# A minibinder against shikimate kinase

The binder covers a long patch on shikimate kinase from Alteromonadales: a proline-rich loop, a helical face with exposed leucines, and neighbouring loops rich in charged residues.

Target sequence: MVTDVGCEHLDLDTLAWQATTPPTRKPINESKDTIDDFLSKHYSWVIEGCYSDLVELVLDDATELVFLDLPASLCVENAKQRPWEPHKYPSKEAQDANLSLLIDWIKNYDDRKDEFSRKAHQKVYENFAGTKQRIIEN

Starting binder, 92 residues: LPEGLVELRREPLPEGTLIVYATEDRTEVGGAFDAKDYEYDYPYFPSENGGPLTILIPEGASDEEVQRIADDYLRKLRAVVEAELRARRAQQ

The two are predicted to dock like this:
Amino acid sequence: MVTDVGCEHLDLDTLAWQATTPPTRKPINESKDTIDDFLSKHYSWVIEGCYSDLVELVLDDATELVFLDLPASLCVENAKQRPWEPHKYPSKEAQDANLSLLIDWIKNYDDRKDEFSRKAHQKVYENFAGTKQRIIEN
Amino acid sequence: LPEGLVELRREPLPEGTLIVYATEDRTEVGGAFDAKDYEYDYPYFPSENGGPLTILIPEGASDEEVQRIADDYLRKLRAVVEAELRARRAQQ
Repeated sequence: MVTDVGCEHLDLDTLAWQATTPPTRKPINESKDTIDDFLSKHYSWVIEGCYSDLVELVLDDATELVFLDLPASLCVENAKQRPWEPHKYPSKEAQDANLSLLIDWIKNYDDRKDEFSRKAHQKVYENFAGTKQRIIEN
Repeated sequence: LPEGLVELRREPLPEGTLIVYATEDRTEVGGAFDAKDYEYDYPYFPSENGGPLTILIPEGASDEEVQRIADDYLRKLRAVVEAELRARRAQQ
């Protein structure tokens, strides 16, 4: 994922989920409406997220694709080395407690078969015809 | 619980209820905390980047394997919620 100075940024996490308890995925056509509105308002943009179904919606409009394809073991080490993030967690204890579940989730990336999976992300990357980059290391 | 999720575990706390669920298709286990205090915006759930953190249920898992995953998730959920509650009390 590449951030460019002067580009408008859209994080798919902000438009992918219903506000239920727990959250569930928003119907794709509702997310599409929000994405289309963003694209209509901005000439230059960066869109980021792990949602292969949503990324596919913008591929025809995109000039470049970046796939962060780090091995799961490296992702786990990166997660363990995160500094405390007071804007996300009320204490370091809370962040550390959440880490166990995050590690479990990361380890399943290769085994998932849904829109969050390595297989789905790889397929989007392989099918993209424009300029692309796959990053396999820190 | 939203439609398509099935409750596996429920543990009451003075401040609310820990809930562990599976997806109806039995692919994932997740959880949430249903707080009693309406001054909070919503029930709490373990998350990363807006989405829930879940544990994948292996293909072909037995009922016993699913129950073990649910128990493991409940332990981790309790730890997260208790840390959150401690932090909120310290802010008061």

All structures and binding effects here are predictions, and they may be mistaken. Each design makes two swaps in the binder and is compared with the reference, the best design so far, which at first is the starting binder.

## The helical face and the proline-rich loop

The first design combines I55E and Y73E. Ile55 grazes the target's Leu101, Asp104 and Asn108, while Tyr73 rests on its Leu101. Predicted binding is about the same, and the reference stays. Glu55 lies against the like-charged target Asp104, and Glu73 only brushes Leu101, suggesting that neither original side chain is essential.

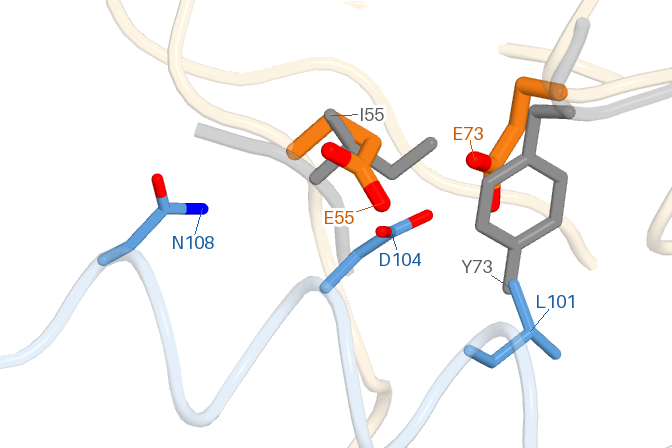
I55E and Y73E beside Leu101, Asp104 and Asn108, with old side chains gray, new ones orange and target residues blue. Here and below, any dashes link polar atoms that lie close in one sampled model; some don't hold up in repeat predictions, and the text doesn't count them.

Next come Y21R and E28K. Tyr21 sits on target Pro22, and Glu28 forms a salt bridge with target Arg112, near Asp114. This design is predicted to bind far more weakly and has no reliable placement. Reversing the charge that faces Arg112 could be responsible, as could losing the aromatic ring.

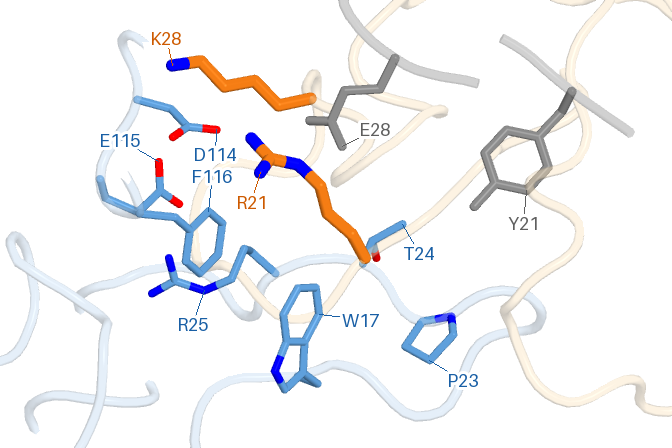
Y21R and E28K, overlaid on the earlier pose, with target Trp17, Pro23, Arg25 and Asp114.

L5S and A83M alter Leu5, which touches target Pro22, and Ala83, which lies against target Glu93 and Ala94. The pair is predicted to bind more weakly, with an uncertain position on the target. Serine offers less nonpolar surface, and methionine may crowd the closely approaching helices.

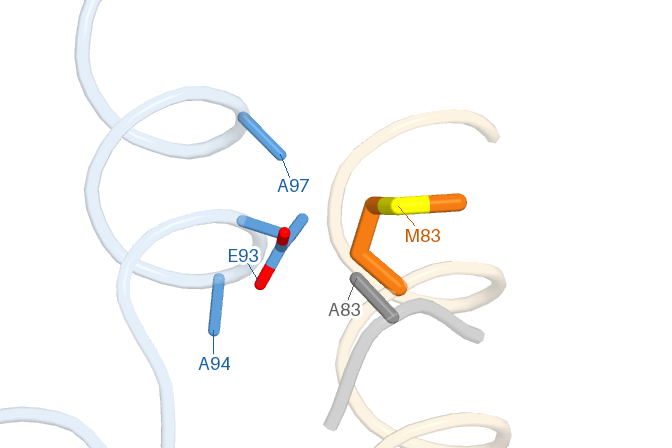
A83M near target Glu93, Ala94 and Ala97.

K76G and E84D both fall in the binder's helix. Lys76 lies across target Ser100 and Leu101 and pairs with Asp104; Glu84 touches target Pro90. Weaker binding is predicted, and no dependable pose emerges. Glycine cannot make the salt bridge and tends to destabilize helices, though the shorter acid may also contribute.

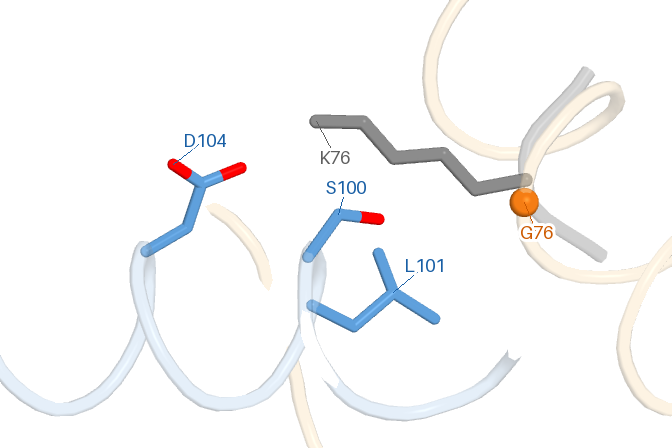
K76G beside target Ser100, Leu101 and Asp104.

## Around the target's Arg82 and Lys88

Another design pairs E48D with E84Y. Glu48, in the binder's long loop, bridges to target Arg82 and touches Leu102, while Glu84 meets target Pro90. It is predicted to bind more tightly and becomes the reference, carrying both swaps forward.

Asp48 keeps the old contacts and adds a salt bridge to target Lys88 and hydrogen bonds with Lys88 and Tyr89, despite the nearby Glu85. Tyr84 covers target Pro90 and Ala94 and hydrogen bonds to the Lys88 backbone. The shorter acid seems to fit this polar site better, but either swap could account for the gain.

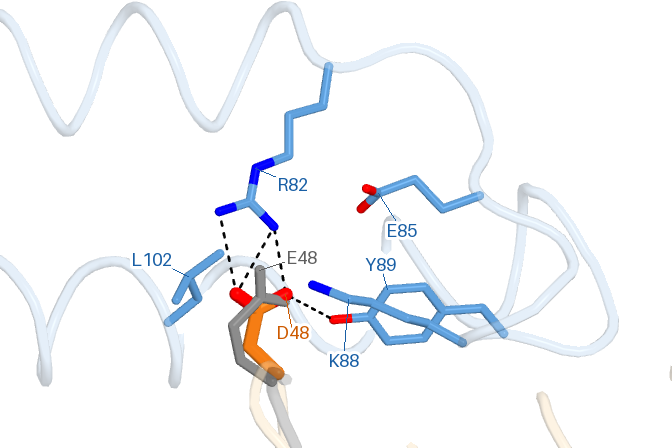
E48D among target Arg82, Glu85, Lys88, Tyr89 and Leu102.

N49R and V80H follow. Asn49 hydrogen bonds with target Trp17 and Tyr51, and Val80 rests on target Ala97 and Asn98. The design is predicted to bind more weakly. Arg49 reaches target Trp105 and Phe116, and His80 adds contacts with target Tyr89 and Ala94, but binder Asp48 loses its bridge to Lys88. The larger side chains may disturb the existing polar network.

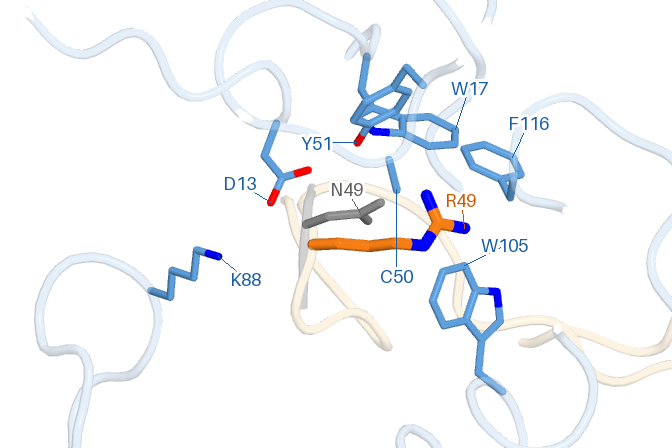
N49R with target Trp17, Tyr51, Lys88, Trp105 and Phe116.

D48Q and A83L replace the acid between target Arg82 and Lys88 and the alanine against target Glu93 and Ala94. Much weaker binding is predicted, without a trustworthy pose. Neutral glutamine cannot form salt bridges, and leucine may be too bulky.

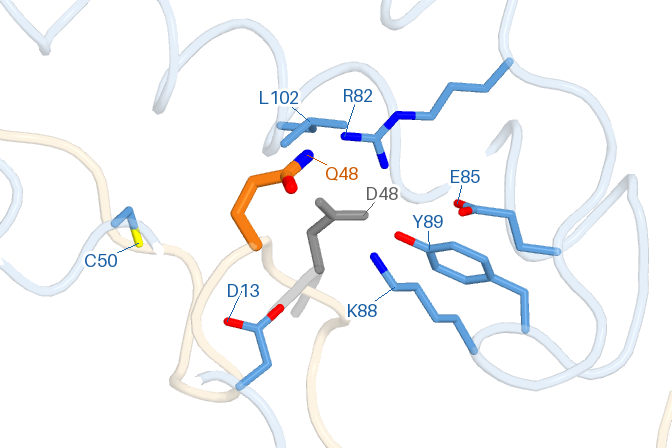
D48Q, overlaid on the earlier pose, near target Arg82, Lys88 and Tyr89.

## The binder's long loop and helix

P52L and L56M change Pro52, which nestles against target Trp17 and Pro23, and Leu56, which touches target Asn108, Asp111 and Arg112. This design is predicted to bind more weakly. Leu52 makes no lasting contact, while Met56 gains a backbone hydrogen bond to Asn108 but leaves Arg112. Proline's rigid ring may help shape the loop.

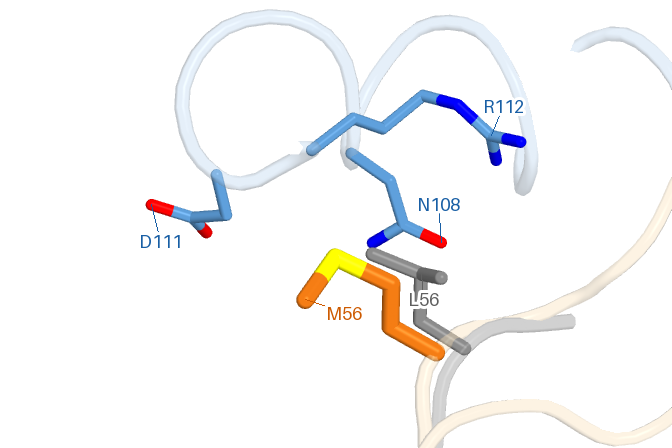
L56M beside target Asn108, Asp111 and Arg112.

K76H and A83M revisit the lysine paired with target Asp104 and the alanine facing target Ala94. The result is predicted to bind far more weakly, and its placement is unresolved. Histidine is short and mostly uncharged, so it probably replaces lysine poorly; crowding at position 83 is also possible.

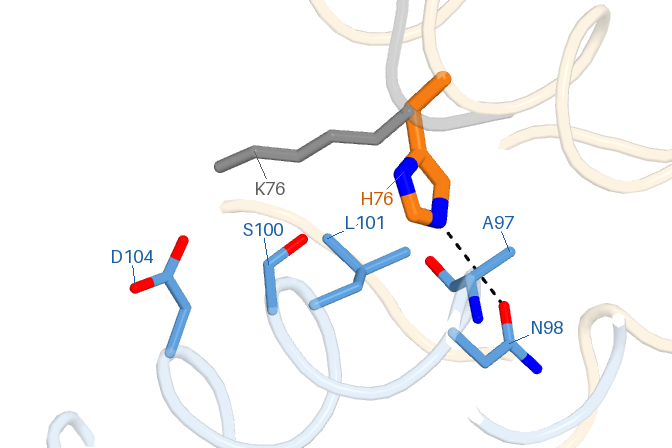
K76H near target Ser100, Leu101 and Asp104.

D48N and G51A alter the acid bridging target Arg82 and Lys88, and a glycine that skims target Trp17 and Pro23. Binding is predicted to be weaker. Ala51 now touches Trp17, but Asn48 retains only the contact with target Leu102. Since asparagine is about the size of aspartate, the missing charge is a likely cause.

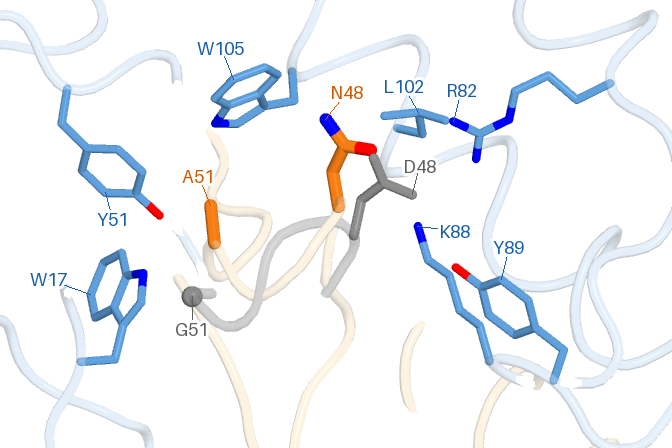
D48N and G51A with target Trp17, Arg82, Lys88, Tyr89 and Leu102.

## The edges of the interface

G4N and Y21W change Gly4, which has no persistent target contact, and Tyr21, which sits on target Pro22. The design is predicted to bind more tightly, so both swaps join the reference. Asn4 also stays clear of the target and Trp21 only grazes Pro22, leaving the gain unexplained by their own contacts. Binder Phe45 newly meets target Thr21 and Pro22, which may reflect an indirect effect.

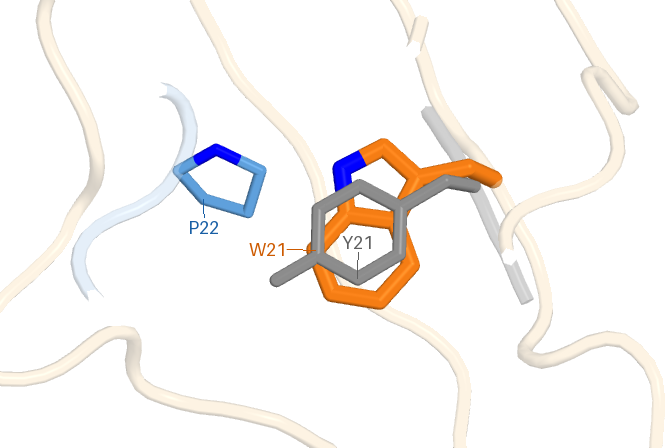
Y21W beside target Pro22.

Then come I55R and R86K. Ile55 now rests on target Asp104, and Arg86 forms a salt bridge with target Glu93. Tighter binding is predicted, and this design becomes the reference. Lys86 keeps the bridge and also lies against Glu93, whereas Arg55 just brushes target Asp104 and Asn108. The closer fit at Glu93 may help, but the swaps' effects cannot be separated.

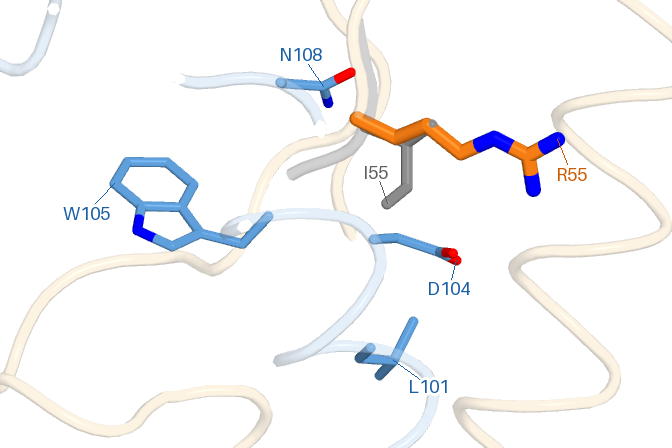
I55R near target Leu101, Asp104, Trp105 and Asn108.

## Around the target's Leu101 and Trp17

P46G and L53N replace Pro46, which touches target Leu101, and Leu53, which fits against target Leu101, Leu102 and Trp105. The design is predicted to bind much more weakly. Gly46 makes only glancing contacts, and Asn53 keeps just Trp105. Uncovering the leucines probably costs hydrophobic packing, and glycine may loosen the loop.

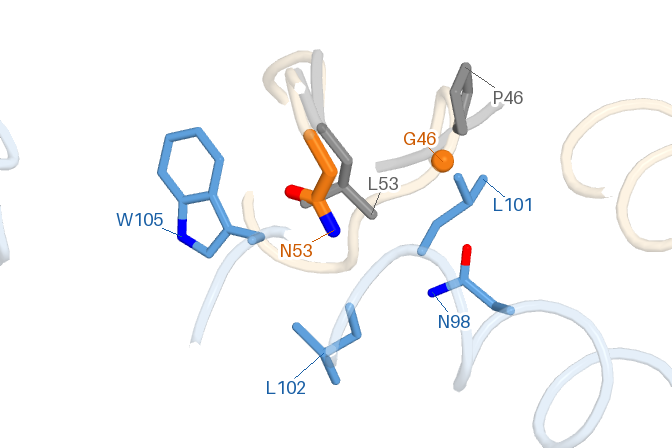
L53N and P46G with target Asn98, Leu101, Leu102 and Trp105.

Y73M and K86N change the tyrosine on target Leu101 and the lysine paired with target Glu93. Far weaker binding is predicted. Met73 still touches Leu101, but Asn86 loses steady contact with the target. Since glutamate at position 73 was tolerated earlier, the lost salt bridge is the likelier cause.

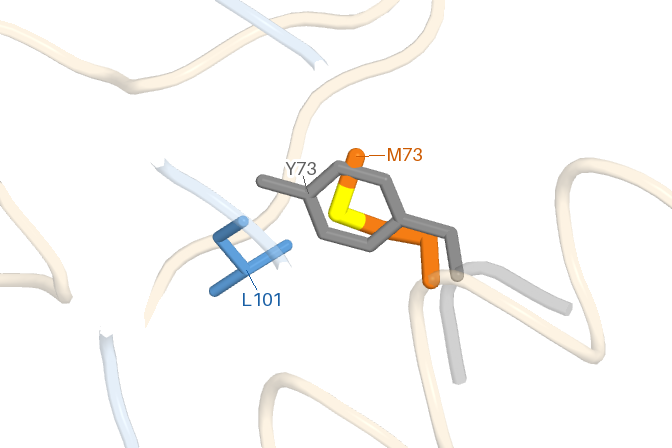
Y73M beside target Leu101.

D48N and K76A remove the charges facing target Arg82 and Lys88 at one site and target Asp104 at the other. This design is predicted to bind far more weakly. Asn48 keeps only target Leu102, and Ala76 only target Leu101. The drop exceeds that of the earlier D48N design, consistent with both charged sites mattering.

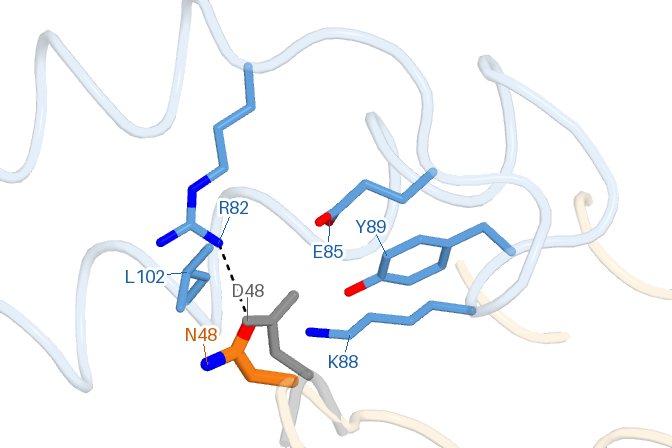
D48N among target Arg82, Glu85, Lys88, Tyr89 and Leu102.

F33D and P52E replace Phe33, which grazes target Thr21, and Pro52, which sits against target Trp17 and Pro23. Binding is predicted to be much weaker. Asp33 still grazes Thr21, Glu52 keeps only Trp17, and binder Asp48 loses its bridge to target Arg82. The loop may shift without its proline, or losing phenylalanine may unsettle the binder's fold.

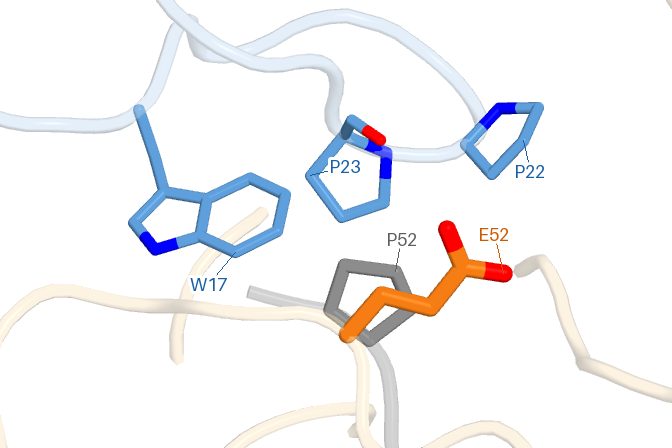
P52E near target Trp17, Pro22 and Pro23.

## What the target wants from a binder

The best design is the one that introduced I55R and R86K, and it also carries G4N, Y21W, E48D and E84Y. It is predicted to bind far more tightly than the starting binder, with a confidently modelled interface.

Final binder: LPENLVELRREPLPEGTLIVWATEDRTEVGGAFDAKDYEYDYPYFPSDNGGPLTRLIPEGASDEEVQRIADDYLRKLRAVVEAYLKARRAQQ

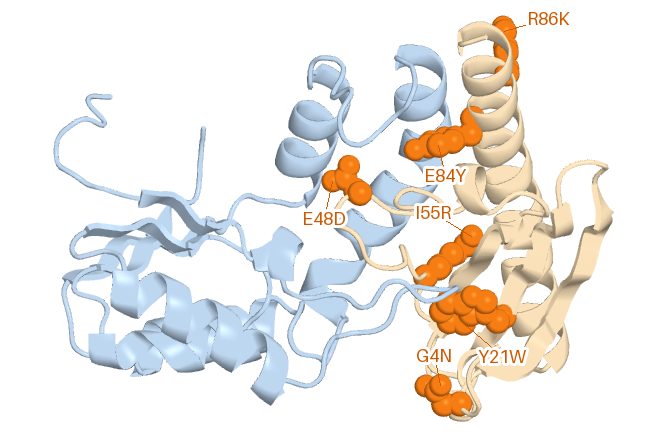
The final complex, with the target pale blue, the binder pale orange and side chains that differ from the start as orange spheres.

Because the swaps come in pairs, preferences at single positions remain inferences. The predictions favor complementary charges: aspartate at binder position 48 for target Arg82 and Lys88, lysine at 76 for Asp104, lysine at 86 for Glu93, and probably glutamate at 28 for Arg112.

Between these sites, they favor nonpolar packing, with binder Pro46 and Leu53 covering the target's leucine patch and Pro52 against its Trp17 and Pro23. Aromatic rings appear to suit binder positions 21 and 84, near target Pro22 and Pro90, while positions 55 and 73 seem more forgiving.

The changes to avoid, on these predictions, are neutralizing or reversing the paired charges, replacing the prolines at binder positions 46 and 52, making Leu53 polar, and adding bulk at Ala83 or at Asn49 and Val80 together.